Designing a minibinder for an SseB-like type III secretion protein

The target is a type III secretion system SseB-like protein from Micromonosporaceae, possibly a single domain of it: MTDESGATPEIRAILDRSALQSYARGHVHVGEVLGEVTAERDTVIGIPAAALSAAHAAHLDDKDARALLRLVASLPSTTVLDLDRQAAEDMAGALVVTDGDLSLAHGVWAANDLGVLYLTADPGAVSALVPADNILTIPRDDA

The starting binder has 65 residues: MSEEQRKKLLKKAKEMVEKLIRERGITDEKEKERLRRRLYAAFQVGYINGFTLEEFEKALKLFEE

Folding the sequences together gives this model.
């Protein structure tokens, strides 16, 4: 009899597209936050699949940026949040309030549904969409 | 991980980074520094996740395609 390991990691924060792109440019602040947020056992940062796709699309001809995106999505301390049927149905309200921005809507919905930190390099884009106390700003490479 | 092990791993990571820069034949200093920063960003998250030297080498292969 094989015991199913019940280690469903606890998601402590959501990493949005702008933070992913900051990391893809070589900025280390995402790694610093990752270390702090996932210091406890069985905790991870969630990466919305729609945000990961949008970040890859923004760097489609930048192979080094895409290598970083592949790495951060594969870490034991991160998990990619699928845009499955339930998520797709449940995030519809977020899709309306983000004017059809799927990558932003997926992250905003996920963070609000889970009640966790929202890690972003563009806090102005989400200031009306997630609680201010949950926004953690990642410095931008070109700021 | 001990401080001594950490220093050895960081030295090895720097050697791997400079080797890749040389292999790509990059001559522009601004582009070398851009790649260097990205490779160090890769090693930082690996270090945080307790990567072995083999796992760092595998991560570097993502940059070689």
């Amino acid at each position: 009899m094989t015991d199913e390991s019940g280690a469903t990691p606890e998601i402590r924060a959501i990493l949005d597209r702008s933070a992913l792109q900051s990391y893809a440019r070589g900025h280390v602040h995402v790694g610093e936050v990752l270390g702090e947020v996932t210091a406890e056992r069985d905790t991870v940062i969630g990466i919305p699949a729609a945000a990961l796709s949008a970040a890859h699309a923004a760097h489609l001809d930048d192979k080094d940026a895409r290598a970083l995106l592949r790495l951060v999505a594969s870490l034991p301390s991160t998990t990619v949040l699928d845009l499955d049927r339930q998520a797709a149905e449940d995030m519809a309200g977020a899709l309306v309030v983000t004017d059809g921005d799927l990558s932003l809507a997926h992250g905003v919905w996920a963070a609000n549904d889970l009640g966790v930190l929202y890690l972003t390099a563009d806090p102005g884009a989400v200031s009306a969409l997630v609680p201010a106390d949950n926004i953690l700003t990642i410095p931008r490479d070109d700021a | 991980m001990s401080e001594e092990q950490r220093k050895k791993l960081l030295k090895k990571a720097k050697e791997m980074v400079e080797k890749l820069i040389r292999e790509r034949g990059i001559t522009d200093e601004k582009e070398k520094e851009r790649l260097r920063r990205r490779l160090y960003a890769a090693f930082q998250v690996g270090y945080i996740n307790g990567f072995t030297l083999e796992e760092f080498e595998k991560a570097l292969k993502l940059f070689e395609e």

The site is mostly helical. One stretch of the target runs from Y23 to G35; another, from D62 to S77, holds the charged D62, K63 and D64 and the greasy L68, L71 and L75. The binder meets them mainly with its second and third helices. All structures and changes in binding described here are computed, not measured. Every mutation is made in the binder, and each mutant is built on and compared with the running best, initially the starting design.

Consider I48V with N49Q. Does the pair raise, lower or preserve binding?

Prediction: It lowers binding sharply. In the second helix, I48 lies against the target's G31 and G35, which the shorter valine only grazes. Q49 keeps a hydrogen bond to the target's S77 but loses the one to its backbone, along with packing on L75 and P76. Either loss could be responsible.

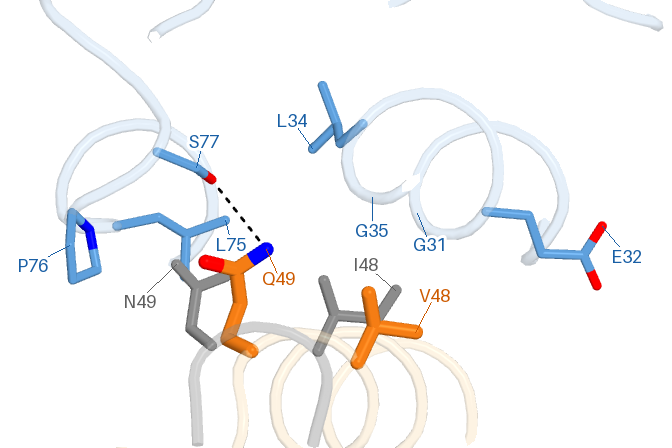
I48V and N49Q beside the target's G31, G35, L75, P76 and S77, with old side chains gray, new ones orange and target residues blue. Each close-up shows one of several predicted models, with close polar atoms joined by dashes; only those that persist from model to model count as bonds in the text.

What happens to binding in the R38L, F51Y mutant?

Prediction: It likely goes down. R38, in the second helix, forms a salt bridge with the target's D62 and a hydrogen bond to the backbone of A24. Leucine can make neither, though it still touches R25 and L68. In the binder's loop, Y51 trades the target's L71 for P76, perhaps a poorer fit.

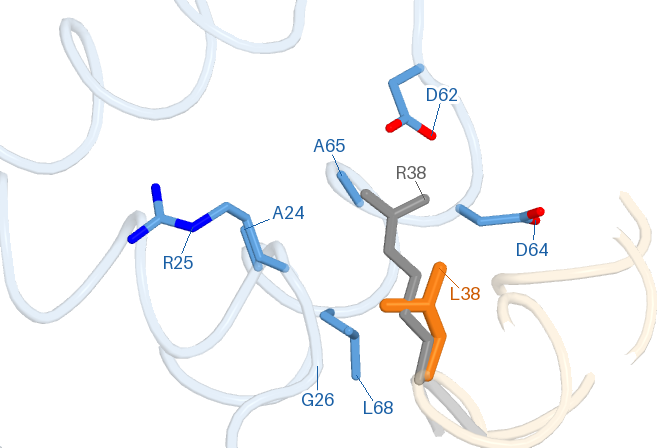
R38L with the target's A24, R25, D62 and L68.

Should A41E and L62E go into an affinity-maturation round?

Prediction: No; they seem to undermine binding severely, and the binder finds no reliable placement. A41 sits close against the target's Y23 and G26, while L62, in the third helix, covers A67 and L71. Glutamate is probably too large for the first spot and too polar for the second.

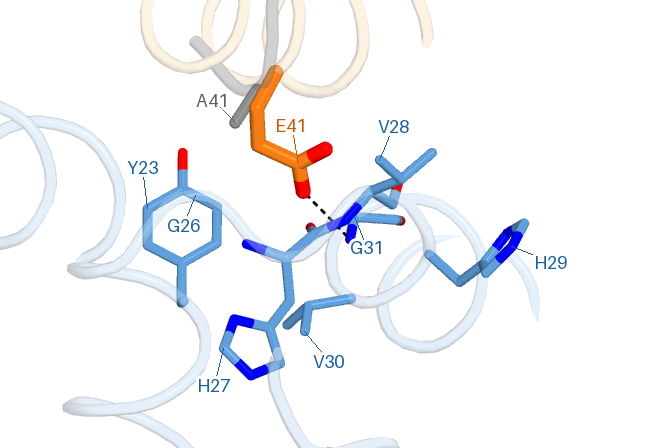
A41E near the target's Y23, G26 and V28.

Is the interaction likely to be reinforced by V45A and L62V?

Prediction: No, it is likely to be badly undermined, with no convincing complex formed. V45, in the second helix, touches the target's Y23, L71 and L75, and the binder's L62 also rests on L71. Shrinking both plausibly leaves this hydrophobic patch poorly covered.

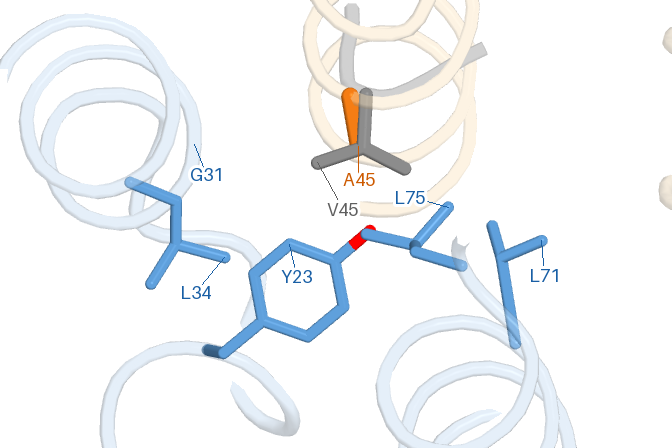
V45A among the target's Y23, L71 and L75.

Consider A59E with F63E. Does binding rise, fall or hold?

Prediction: It falls steeply, and the binding mode becomes uncertain. In the third helix, A59 only brushes the target's L71, whereas F63 lies across D64, A67 and L68. Two new negative charges probably suit this largely nonpolar face poorly, especially beside the target's acidic D64.

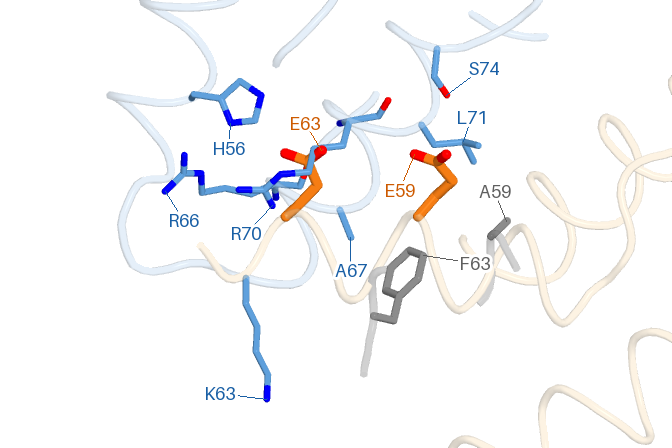
A59E and F63E laid onto the earlier design's pose, near the target's K63, A67, R70 and L71.

What happens to binding in the Q44H, V45M mutant?

Prediction: It likely goes up. H44 gives up glutamine's hydrogen bond to the backbone of the target's V28 but stays against V28 and G31. M45 keeps valine's contacts with the target's Y23, L71 and L75 and also reaches G31. The long, flexible methionine may fill the space better, though the credit cannot be divided. Both mutations enter the running best.

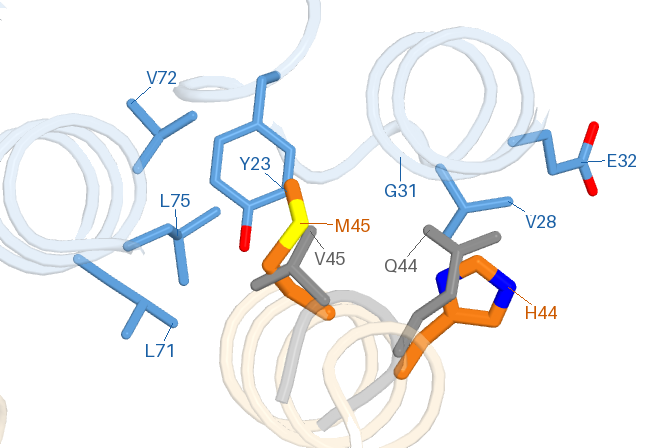
Q44H and V45M with the target's Y23, V28, G31, L71 and L75.

Should R38V and M45V be taken into affinity maturation?

Prediction: No; they seem to weaken binding. Of arginine's partners on the target, V38 retains only L68, losing the D62 salt bridge and the backbone hydrogen bonds. V45 no longer reaches the target's G31. Both side chains appear too short, despite a few contacts gained by the binder's H44 and N49.

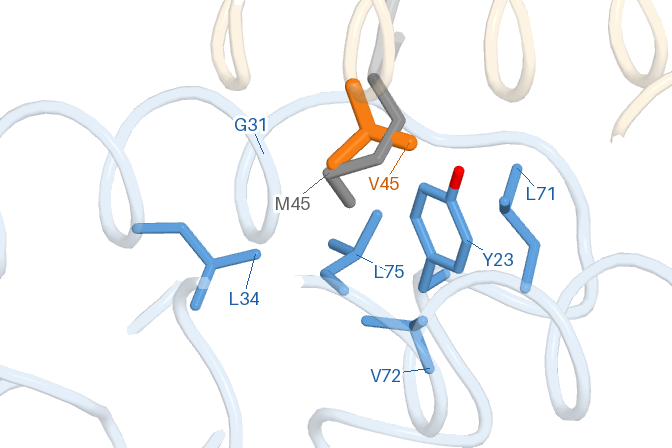
M45V among the target's Y23, G31, L71 and L75.

Are I48V and L62V likely to strengthen the interaction?

Prediction: No, they likely weaken it greatly. I48 only skims the target in the running best, and V48 actually settles onto the target's G31. V62, however, keeps the target's A67 and loses L71. That lost hydrophobic contact is the more visible cause, though valine at 48 may also contribute.

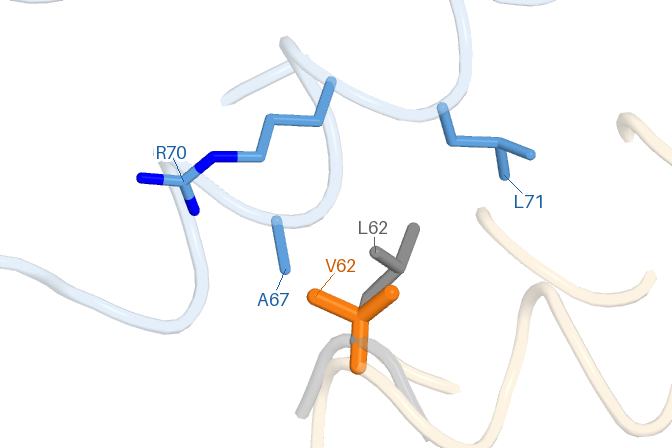
L62V facing the target's A67, R70 and L71.

Consider Y40L with I48R. Do they raise, lower or preserve binding?

Prediction: They lower it greatly. Y40, in the second helix, rests on the target's V28, while L40 finds no lasting partner. R48 lies against the target's G31 and E32 but forms no salt bridge to repay the partial burial of its charge. Either may outweigh the extra packing gained by the binder's M45.

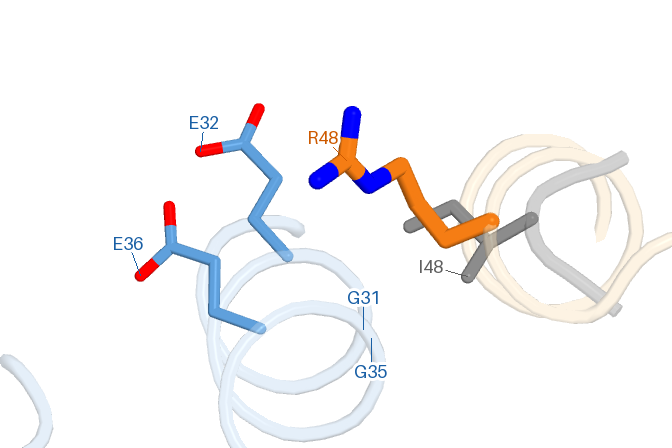
I48R beside the target's G31, E32 and G35.

What happens to binding in the R34K, R38K mutant?

Prediction: It likely stays put. K34, in the second helix, loses arginine's salt bridge to the target's D62. K38 keeps its own bridge to D62 and still lies along R25, A65 and L68, though without the backbone hydrogen bonds. The lost polar contacts therefore look dispensable here. The running best is unchanged.

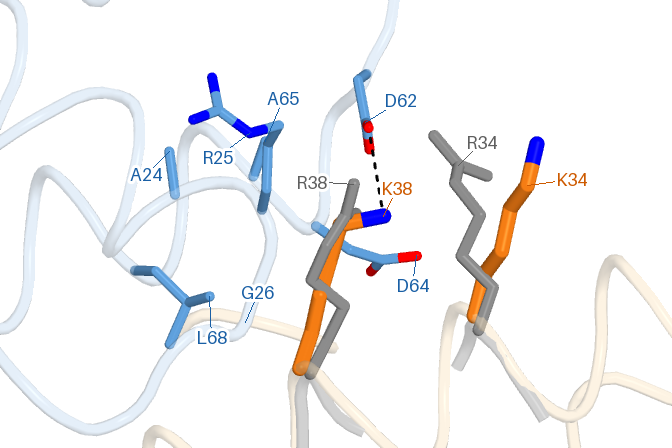
R34K and R38K with the target's R25, D62, A65 and L68.

Should R38F and N49Q go forward for affinity maturation?

Prediction: Yes; they seem to boost binding. F38 gives up arginine's salt bridge and hydrogen bonds but spreads over the target's R25, G26, D64, A65 and L68. Q49 touches the target's L75 and hydrogen-bonds to S77, just as asparagine did. The broad aromatic ring is thus the likelier source of the gain, though it is not tested alone. Both mutations join the running best.

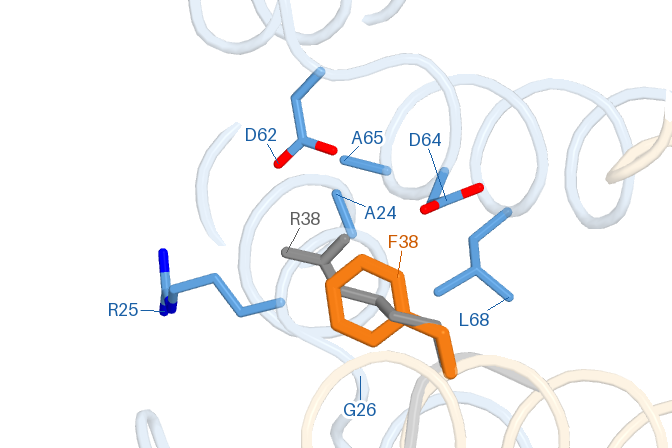
R38F among the target's R25, G26, D64, A65 and L68.

Is the interaction likely to be reinforced by L35K and F63E?

Prediction: No, it is likely to be heavily undermined. L35, in the second helix, hardly meets the target's D64, and K35 gains a salt bridge to it. But the binder's R24 and R34 lose their bridges, and E63 keeps only the target's A67, letting go of D64 and L68. Both mutants carrying F63E fare very poorly, suggesting that the ring matters.

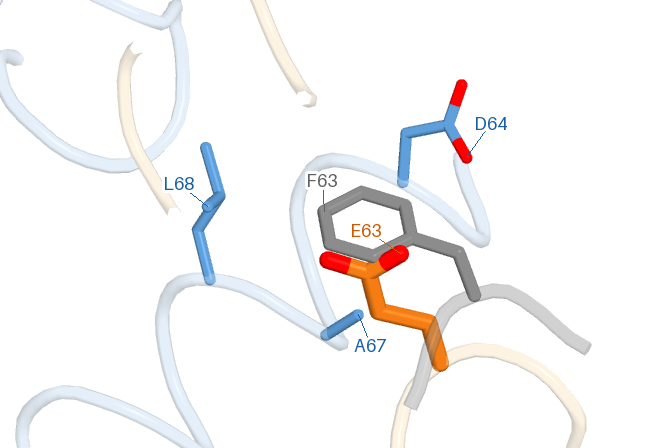
F63E opposite the target's D64, A67 and L68.

Consider Y40F with F51Y. Is binding raised, lowered or preserved?

Prediction: It is lowered. One ring loses a hydroxyl and the other gains one, yet F40 still touches the target's V28, and Y51 still touches L71 and L75. The contacts do not explain the drop. F51Y has now appeared in two poorer mutants, so a hydroxyl beside these leucines may be unwelcome.

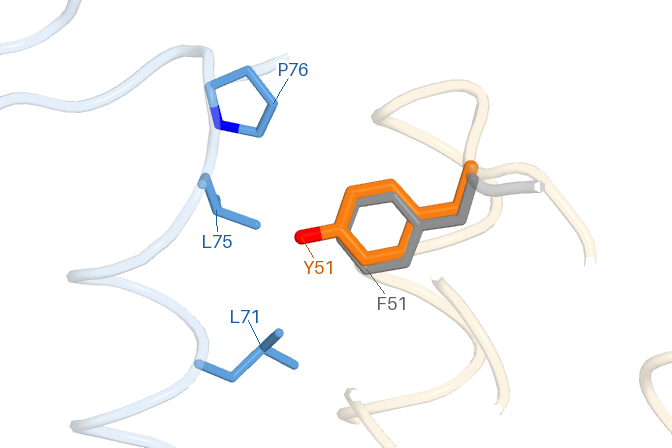
F51Y beside the target's L71, L75 and P76.

What happens to binding in the R37Y, F38N mutant?

Prediction: It likely drops a long way, and the model cannot settle on a bound arrangement. R37, in the second helix, hydrogen-bonds to the backbone of the target's R25 and lies on G26. Tyrosine may not reproduce that, and a small, polar asparagine is unlikely to cover the surface that F38 does.

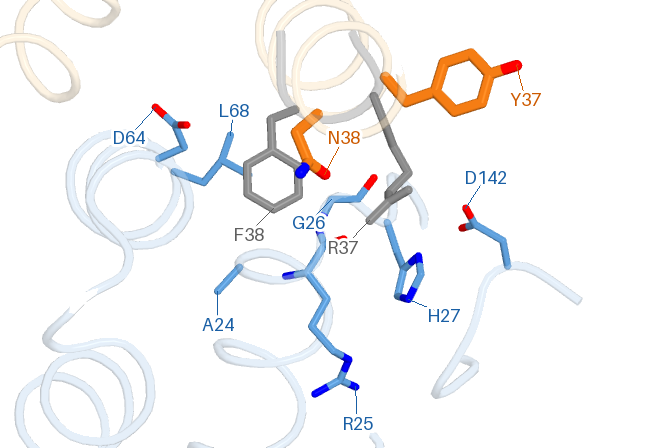
R37Y and F38N laid onto the earlier design's pose, near the target's R25, G26, D64 and L68.

Do H44Q and M45V belong in an affinity-maturation round?

Prediction: No; they seem to cut binding drastically. Both restore starting residues. Q44 keeps the target's V28 but loses E32, and V45 loses L34 and L75, which methionine now reaches. This supports the value of H44 and M45 as a pair without separating their roles.

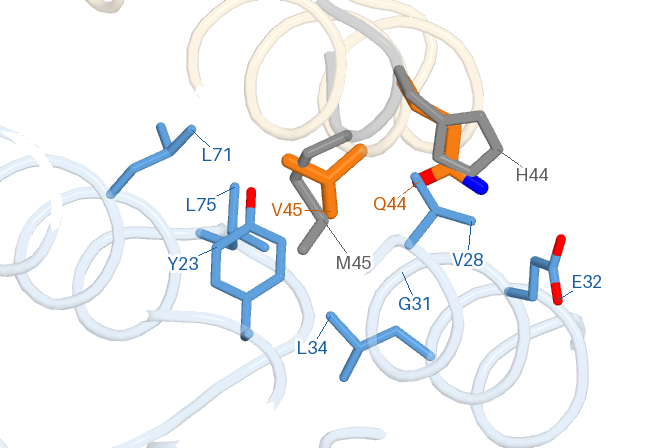
H44Q and M45V with the target's V28, E32, L34 and L75.

Are F38I and H44T likely to reinforce the interaction?

Prediction: No, they likely weaken it. I38 holds the target's D64 and L68 but misses R25, G26 and A65, while T44 keeps V28 and loses E32. Leucine, valine and isoleucine at 38 all occur in poorer mutants, which suggests that reach matters there more than greasiness alone.

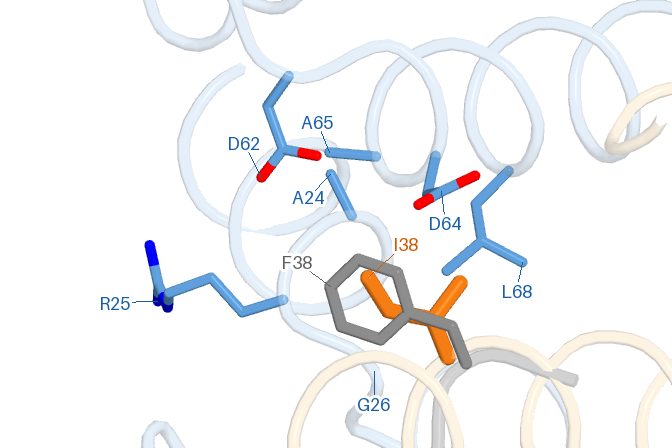
F38I with the target's R25, G26, D64, A65 and L68.

Consider K14E with E65Q. Does the pair raise, lower or preserve binding?

Prediction: It raises binding. Position 14, in the first helix, has no sustained contact with the target before or after. At the binder's end, Q65 loses glutamate's salt bridge to the target's K63 and only grazes it. These contacts do not account for the gain; an effect on the binder's own stability or charge distribution is possible. Both mutations are kept.

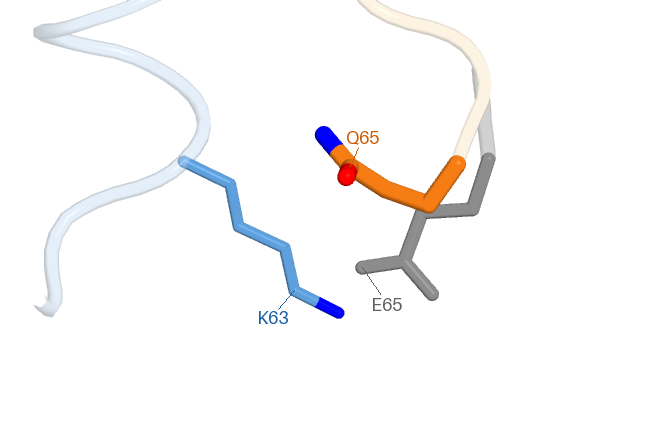
E65Q next to the target's K63.

This mutant is the best design overall. It carries K14E, R38F, Q44H, V45M, N49Q and E65Q, has a confidently modelled interface, and is predicted to bind far better than the start.

Its sequence is: MSEEQRKKLLKKAEEMVEKLIRERGITDEKEKERLRRFLYAAFHMGYIQGFTLEEFEKALKLFEQ

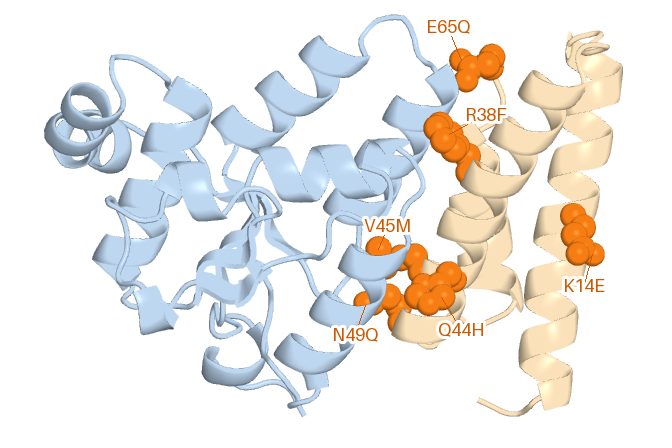
The final complex, with the target pale blue, the binder pale orange and the side chains that differ from the start as orange spheres.

What does this target want from a binder? With the caution that every mutation was tested in a pair, the predictions favor broad, mostly nonpolar coverage. Binder position 38 does best with phenylalanine spanning the target's R25 to L68 surface, with long, basic side chains as workable alternatives. Position 45 suits methionine, which reaches the target's Y23, G31, L34, L71 and L75, and is partnered by histidine at 44 against V28 and E32. The binder's F51, L62 and F63 cover the target's leucine-rich face, and its A41 appears to need to stay small.

Around that core, the favored design keeps Y40 on the target's V28, isoleucine at 48, R37 bonded to the backbone of the target's R25, and an amide at 49 bonded to S77. Its R24 and R34 bridge to the target's D64 and D62, although an individual salt bridge can be lost without a predicted penalty. The predictions argue against shorter side chains at binder positions 38, 45, 48 and 62, glutamate at 41, 59, 62 or 63, arginine at 48 and tyrosine at 51.